The target is a VOC family protein from Bacteroidota.

Target sequence: MKINYIACIMLVLTFSTVQAQDNYEKLTISIGVVVSDLETSLDFYTNIMGMEETGELDLDGSFGKVSGLTGGKPLLVKILKLKNSPDATELKLVSFGNEKTDMDNHIQDQNGMQYTTFFINSTENIIKRIRENNIKFLGDTPIQLPDGRNFILIQDPDGVFIEIIGH

Starting nanobody, numbered sequentially: EVQLVESGGGQVETGGSLRLSCQASGSISNYYQEAWFRQRPGKEREFVATIVFNGKKITYGSSVKGRFTISRDNAKSTVYLQMNSLKPEDTAVYYCYAKSWFGESWGQGTQVTVSS

This is the structural model for those sequences.
């Protein structure tokens, strides 16, 4: 019984480690964002944030109903990536022509997914683009973090909070 | 599910040309991106070229721009990569890629070897 104890412990450890961590097919998620104006949001996420448009898909109302996404409305989806990599996070922009709502002032104003964080190598050029496009910096940002990186908070055209962190 | 089959790889001298083909079989109605990626020895898989919007938008990786051309034949469900002015650093396994709402499909890859 003592002789098999070490072998059982090693076998249990290896099985537990592998099985506990493997259910996710990918280490990234795809995020859908419903926007008031597709062209305006596409411009923000490409020209300000530097994302690449990598796809477009027109899905009919049957898909919208059967999938449960829309209850029967068709979807025109713009697909954005941080870069052209299969492992890059996708941002999916969709518009249904809804009016723009009042923008929240702070992340606590509503429950749900309130912000995203973009980690970038250098903030100099994006700060310049934000200023040139008259986008409001929130709070006292840009502020410097203890590790020397800048922290920036802005909002997209519909008021989604965007954290930008980098040197 | 779409199956992707590459062809046209092989060995070529520096300065030479190759044309890769990627034929899709099965339904492609929900695909929104078709692309070529490559994996050079000891490197991670990297972007080469993409064609989206049924051919309306084409983007190239910086290392291949001006030398490689991606194109599509819709009638044959085939994507091509014309590779000109090949260099030893273009030696890689080249993968065809297609992305849909439900996931992605990869070809098995085709070897391109560019000798000095």
């Amino acid at each position: 019984m003592k002789i098999n104890y070490i072998a059982c412990i090693m076998l249990v450890l290896t099985f537990s480690t592998v099985q506990a961590q493997d259910n996710y097919e990918k280490l990234t998620i795809s995020i859908g964002v419903v926007v008031s104006d597709l062209e305006t949001s596409l411009d923000f996420y490409t020209n300000i944030m530097g994302m690449e448009e990598t796809g477009e898909l027109d899905l009919d109302g049957s898909f919208g109903k059967v999938s449960g996404l829309t209850g029967g409305k068709p979807l025109l989806v713009k697909i954005l990536k941080l870069k052209n990599s299969p492992d890059a996070t996708e941002l999916k922009l969709v518009s249904f022509g809804n009016e723009k709502t009042d923008m929240d002032n702070h992340i606590q104003d509503q429950n749900g997914m309130q912000y995203t964080t973009f980690f970038i190598n250098s903030t100099e050029n994006i700060i310049k683009r934000i200023r040139e496009n008259n986008i409001k910096f929130l709070g006292d940002t840009p502020i410097q973090l203890p590790d020397g990186r800048n922290f920036i908070l802005i909002q997209d055209p519909d008021g989604v909070f965007i954290e930008i962190i980098g040197h | 599910e779409v199956q992707l089959v590459e062809s046209g790889g092989g060995q070529v001298e520096t300065g030479g040309s190759l044309r890769l083909s990627c034929q899709a079989s099965g339904s492609i109605s929900n695909y929104y991106q078709e692309a070529w990626f490559r994996q050079r020895p000891g490197k991670e898989r990297e972007f080469v070229a993409t064609i989206v919007f049924n051919g309306k938008k084409i983007t190239y990786g910086s290392s291949v721009k001006g030398r490689f051309t991606i194109s599509r034949d819709n009638a044959k469900s085939t994507v091509y990569l014309q590779m000109n002015s090949l260099k030893p650093e273009d030696t890689a396994v080249y993968y065809c890629y297609a992305k849909s709402w439900f996931g992605e499909s990869w070809g098995q890859g085709t070897q391109v070897t560019v000798s000095s």

The structures described here are computed rather than measured, so every effect on binding is a prediction.

The first candidate carries Tyr32→Leu/Phe53→Leu. In the baseline, Tyr32 of CDR1 packs against target Leu57 and Ile79 and hydrogen-bonds to Glu90, while Phe53 of CDR2 lies on target Gly55 and Glu56. Predicted binding is weaker. No reliable pose emerges, and losing either ring, or the tyrosine hydroxyl, could be responsible.

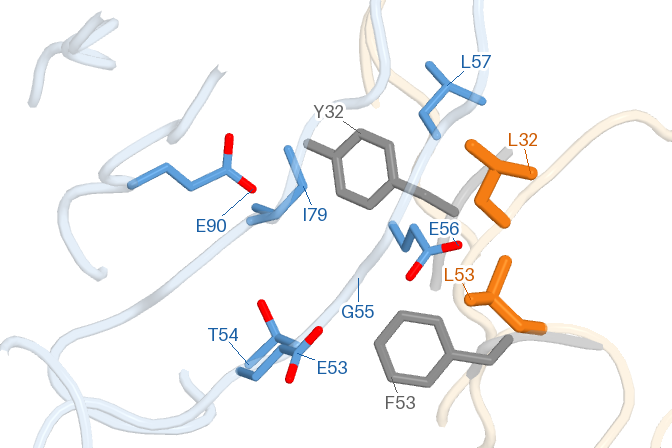
Tyr32→Leu/Phe53→Leu overlaid on the earlier pose near target Gly55, Leu57 and Glu90, with old side chains gray, new ones orange and target residues blue. Only one of the repeated predictions is pictured each time, with dashes for its possible hydrogen bonds; the discussion ignores those that don't recur across predictions.

Lys57→Tyr/Trp101→Asp alters a CDR2 lysine that grazes target Glu53 and a CDR3 tryptophan lying against target Leu59, Phe63, Leu69, Val77 and Lys92. The pair is predicted to be damaging. Its placement is uncertain, but a small, charged aspartate is probably ill suited to this largely hydrophobic patch.

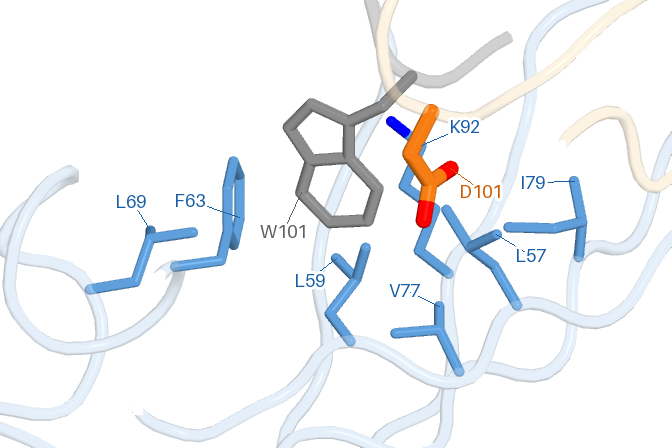
Trp101→Asp overlaid on the earlier pose beside target Leu59, Phe63 and Val77.

Asn30→Asp/Tyr32→Thr changes the tyrosine together with a CDR1 asparagine that only brushes target Leu57 and Leu59. Predicted affinity falls, and the model cannot dock the binder convincingly. Threonine may be too short to replace the tyrosine, though the added negative charge could also contribute.

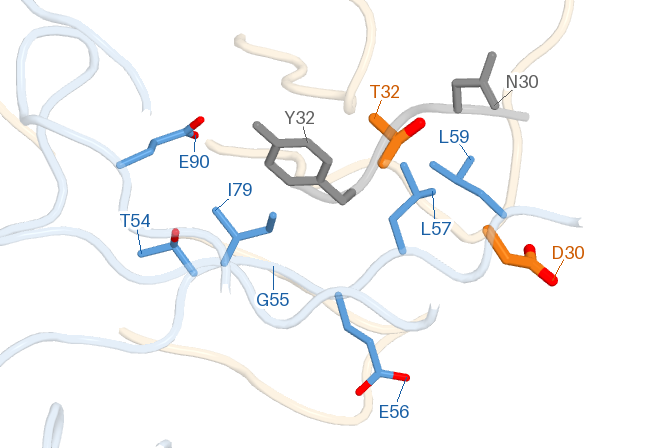
Asn30→Asp/Tyr32→Thr overlaid on the earlier pose near target Leu57, Leu59 and Glu90.

In Asn30→Arg/Tyr97→Phe, the same asparagine changes along with Tyr97, which rests on target Pro86 from the base of CDR3. Predicted binding is reduced. Without a dependable pose, the contacts offer no explanation.

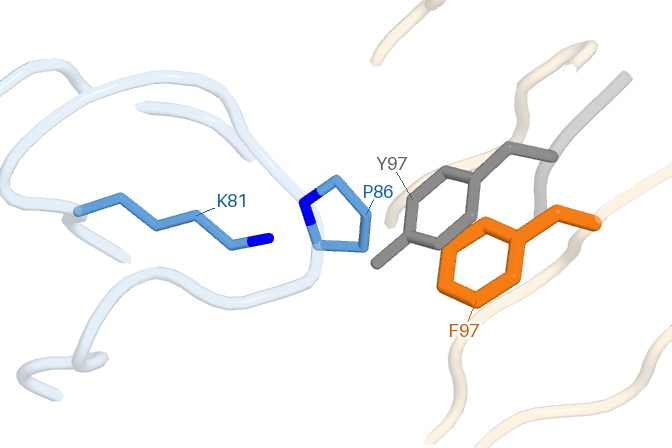
Tyr97→Phe near target Lys81 and Pro86.

Tyr32→Arg/Tyr97→Ala removes the rings that meet target Leu57 and Ile79 at one site and Pro86 at the other. This is predicted to be damaging, and the binding mode is unresolved. Arginine could in principle pair with target Glu90, but that may not repay the lost packing.

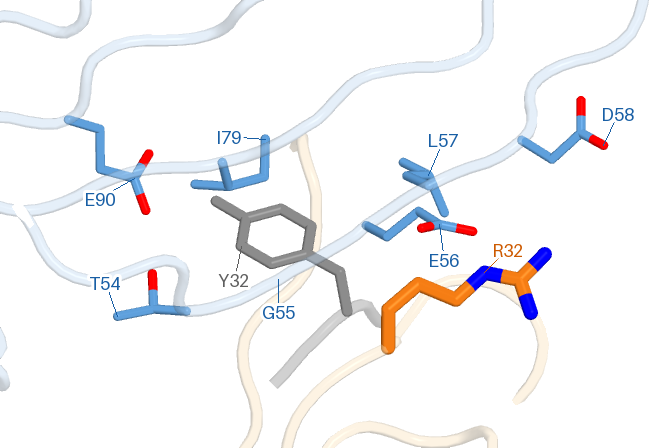
Tyr32→Arg overlaid on the earlier pose near target Leu57, Ile79 and Glu90.

Gly55→Ser/Glu104→Asp involves a CDR2 glycine with no lasting contact and a CDR3 glutamate that forms a salt bridge with target Lys26. Predicted binding is stronger, and this candidate becomes the baseline. Asp104 keeps the bridge, Ser55 lightly touches target Glu56, and binder Thr59 gains a hydrogen bond to target Glu52. The benefit may come from a better-seated CDR2 or from the shorter acid.

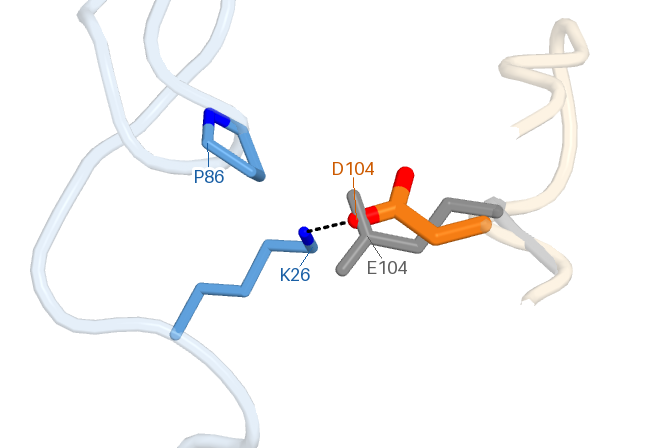
Glu104→Asp beside target Lys26 and Pro86.

Tyr32→Leu/Trp101→Tyr replaces the tyrosine bonded to target Glu90 and the tryptophan covering the patch around target Leu59, Phe63 and Val77. Predicted affinity falls, with no trustworthy pose. Both side chains shrink, which may leave too little surface to anchor the binder.

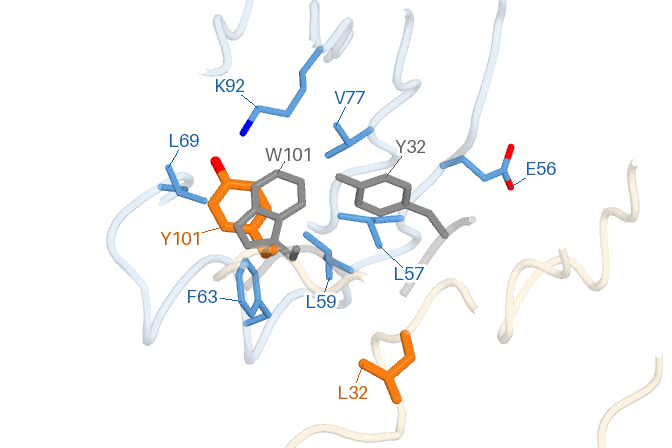
Tyr32→Leu/Trp101→Tyr near target Leu57, Leu59, Phe63 and Val77.

The next candidate is Val52→Phe/Asn54→Arg/Lys99→Arg. In CDR2, Val52 lies along target Thr54, Gly55 and Glu56, and Asn54 makes no consistent contact. Lys99 of CDR3 sits near the like charge of target Lys26. The combination is predicted to be advantageous and is carried forward.

The binder shifts. Phe52 extends the packing to target Glu53, while Arg54 lies on target Leu76 and makes a backbone hydrogen bond to Glu56. Arg99 packs on target Leu57 and forms a salt bridge with Glu90, although target Lys92 is close. Binder Gln33 and Ser55 also gain bonds to target Glu56, and Tyr32 gives up its contacts with target Gly55, Ile79 and Glu90. A closer fit along the target strand plausibly outweighs these losses, but no single mutation can be credited.

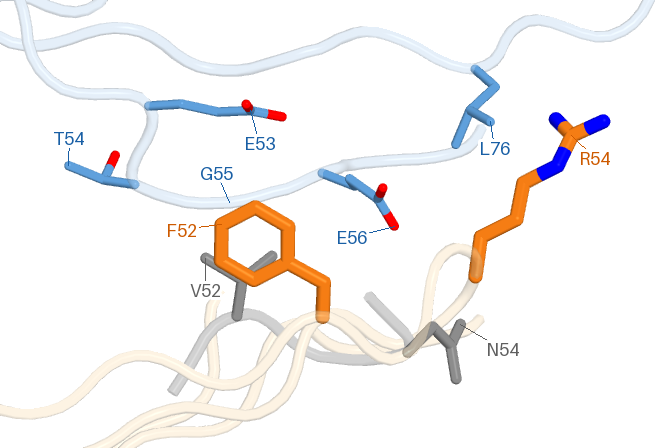
Val52→Phe/Asn54→Arg beside target Glu53 through Glu56 and Leu76.

Ser55→Thr/Tyr97→Asn changes a serine that bonds to target Glu56 through both backbone and side chain, and a tyrosine now without a stable contact. Predicted binding is much weaker. Thr55 retains the side-chain bond, but binder residues 54 and 55 lose their backbone bonds to target Glu56. The branched threonine may distort the loop, or Tyr97 may have a structural role within the nanobody.

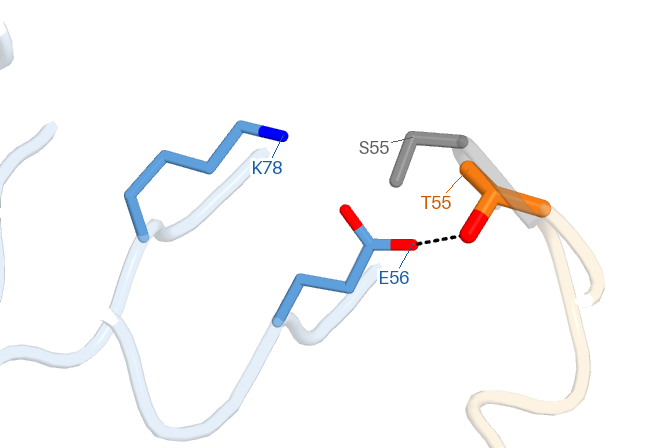
Ser55→Thr near target Glu56 and Lys78.

With Tyr31→Arg/Lys56→Gly, the starting points are a CDR1 tyrosine resting on target Asp58 and a CDR2 lysine with no regular partner. Predicted affinity rises, and both mutations enter the baseline. Arg31 forms a salt bridge with target Asp60, a likely benefit on this acidic stretch. Gly56 makes no steady contact, though it might ease the loop's turn.

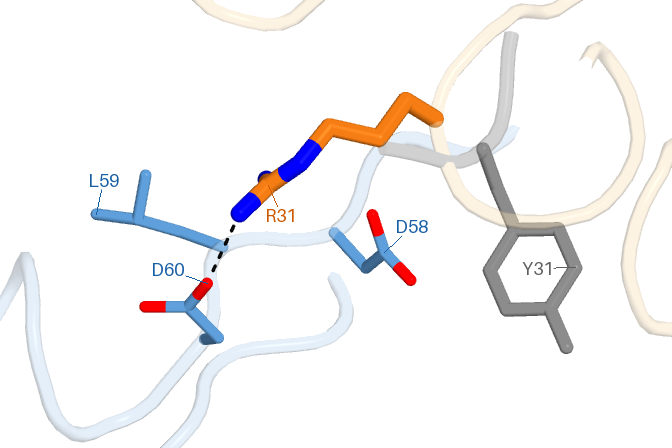
Tyr31→Arg beside target Asp58, Leu59 and Asp60.

Phe53→Thr/Arg54→Ile exchanges a ring lying over target Glu56, Leu57 and Asp58 and the arginine on target Leu76. Predicted binding is improved, making this the new baseline. Thr53 hydrogen-bonds to the backbone of target Glu56. Ile54 keeps the backbone bond and packs against target Glu56, Asp58 and Leu76. Binder Gln33 gains a bond to the backbone of target Thr54, while Trp101 leaves target Leu69. The smaller side chains probably let CDR2 settle against the strand's exposed backbone.

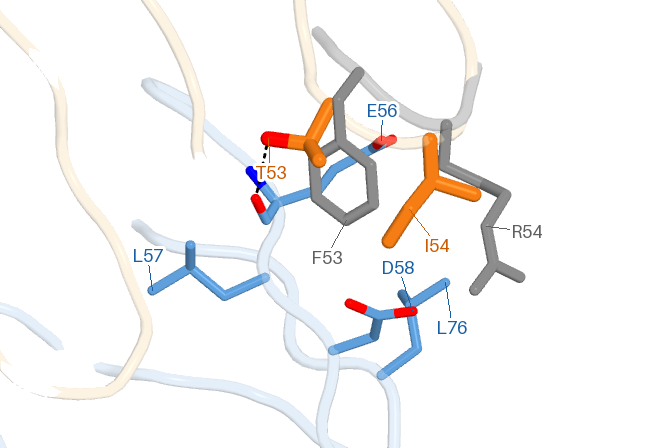
Phe53→Thr/Arg54→Ile beside target Glu56, Leu57, Asp58 and Leu76.

Arg31→Val/Ser100→Thr alters the arginine, now paired with target Asp58, and a CDR3 serine that skims target Leu57. Predicted affinity falls sharply. Val31 makes only glancing contacts, and Thr100 has none that persist. Binder Tyr32 gains contacts along the strand, but Gln33, Ile54 and Arg99 each give some up. Losing the salt bridge is a plausible cause, as is crowding at position 100.

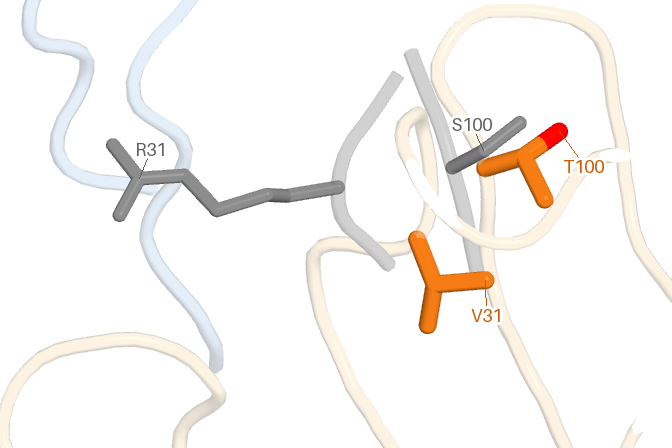
Arg31→Val/Ser100→Thr, with the earlier binder overlaid on the new pose and no target residue close enough to draw.

Ile54→Lys/Ser100→His replaces the isoleucine on target Glu56, Asp58 and Leu76, along with the same serine. The pair is predicted to be severely damaging. Lys54 keeps the backbone bond and the Leu76 contact, and even forms a salt bridge with target Asp58. His100 still only skims target Leu57, while binder Phe102 loses target Leu59. An exposed ion pair may be worth less than isoleucine's packing, or histidine may disturb CDR3.

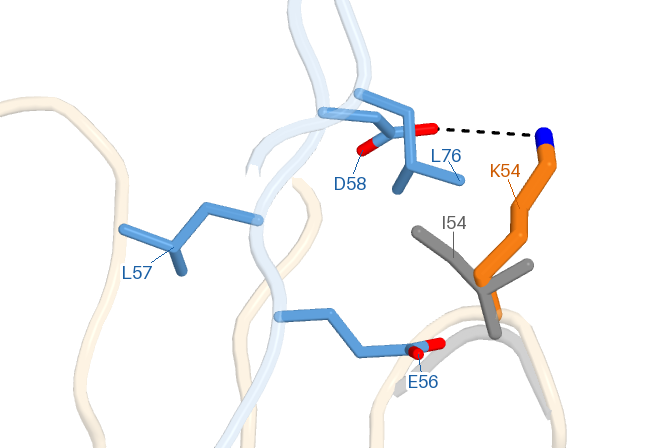
Ile54→Lys beside target Glu56, Asp58 and Leu76.

Phe52→Tyr/Arg99→Tyr changes the ring spanning target Glu53 through Glu56 and the arginine paired with target Glu90. Predicted binding is greatly reduced. Tyr52 bonds to the backbone of target Glu53 and Gly55, and Tyr99 packs on target Leu57 and Ile79 and hydrogen-bonds to Glu90. However, the salt bridge disappears, as does the bond from binder Thr53 to target Glu56. The new neutral bonds apparently do not compensate.

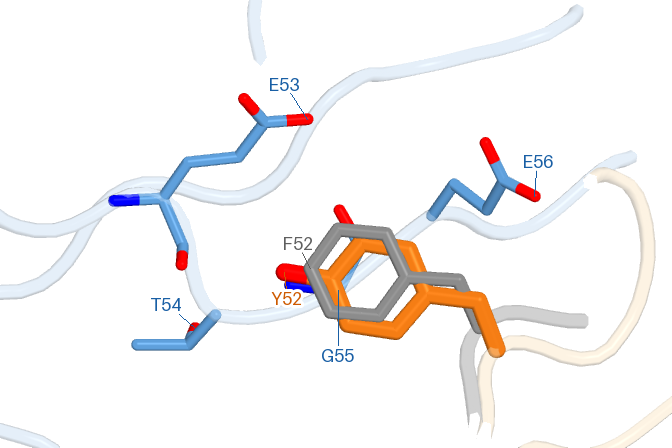
Phe52→Tyr along target Glu53 through Glu56.

Ile54→Val/Ser55→Asp/Trp101→Leu alters two residues bonded to target Glu56 and the tryptophan, which now covers target Leu57, Asp58, Leu59, Leu75 and Val77. Predicted binding is far weaker. The pose moves, both CDR2 positions lose their bonds, and Asp55 faces the like charge of target Glu56. Leu101 meets target Leu57, Leu59 and Phe63. Binder Tyr32 regains its early contacts, but Arg31 loses its bridge and Gln33 its backbone bonds. Repulsion and reduced packing probably act together.

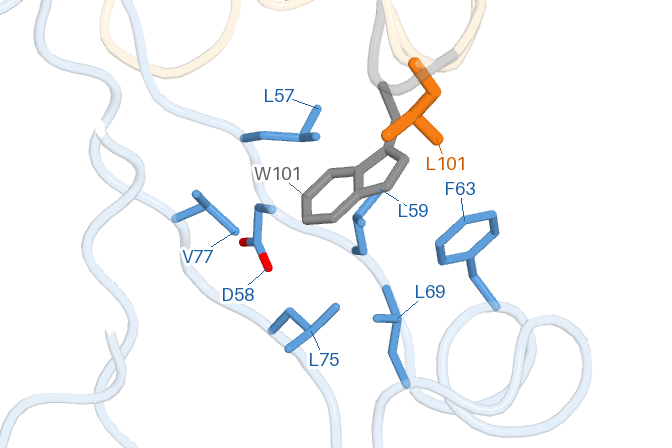
Trp101→Leu among target Leu57, Leu59, Phe63, Leu75 and Val77.

Phe52→Ala/Arg99→Ile removes the ring along the target strand and the arginine that touches target Leu57 and Glu90. Predicted affinity drops steeply. Ala52 reaches only target Glu56, and Ile99 scarcely meets the arginine's former partners. Binder Thr53 loses its bond, and Phe102 leaves target Leu59. Both replacements seem too small, and isoleucine supplies no charge.

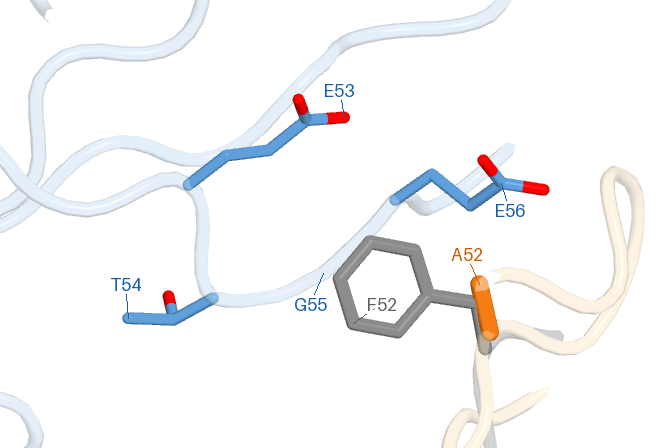
Phe52→Ala along target Glu53 through Glu56.

The best design carries Tyr31→Arg/Val52→Phe/Phe53→Thr/Asn54→Ile/Gly55→Ser/Lys56→Gly/Lys99→Arg/Glu104→Asp. Its predicted binding is far stronger than that of the starting nanobody, and its interface is modeled with confidence.

Final sequence: EVQLVESGGGQVETGGSLRLSCQASGSISNRYQEAWFRQRPGKEREFVATIFTISGKITYGSSVKGRFTISRDNAKSTVYLQMNSLKPEDTAVYYCYARSWFGDSWGQGTQVTVSS

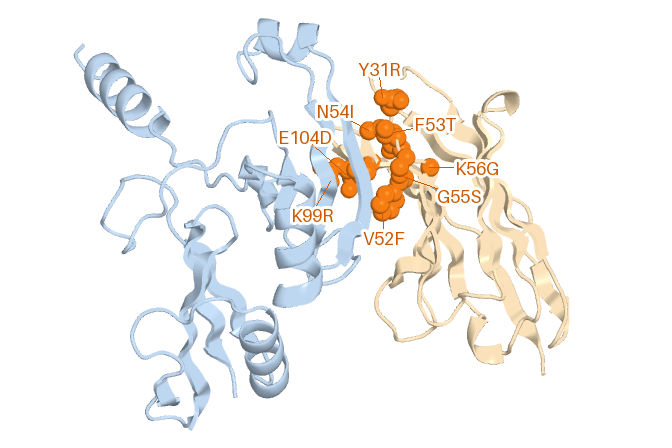
The final complex, with the target pale blue, the binder pale orange and the side chains that differ from the start as orange spheres.

The predictions favor a binder that follows the target strand from Glu53 to Asp58, with hydrogen bonds centered on Glu56. On the binder, this calls for a broad nonpolar ring at 52, small hydroxyl-bearing residues at 53 and 55, a branched hydrophobe at 54 that reaches target Leu76, and Gln33 to bond with the target backbone. Large aromatics, binder Trp101 and Phe102, cover the hydrophobic surface around target Leu57, Leu59, Phe63 and Val77. Framework residues Phe37, Phe47 and Trp106 rest on target Asn84 and Pro86. Complementary charges complete the interface: binder Arg31, Lys57, Arg99 and Asp104 pair with target Asp58, Glu53, Glu90 and Lys26, respectively.

The predictions disfavor shrinking binder Trp101, altering Phe52, removing the charge at 31 or 99, placing an acid beside target Glu56, or enlarging Ser55 or Ser100. Replacing binder Tyr32 also fares poorly in the early pose. Because the mutations always come in groups, these preferences are inferences about individual positions rather than isolated effects.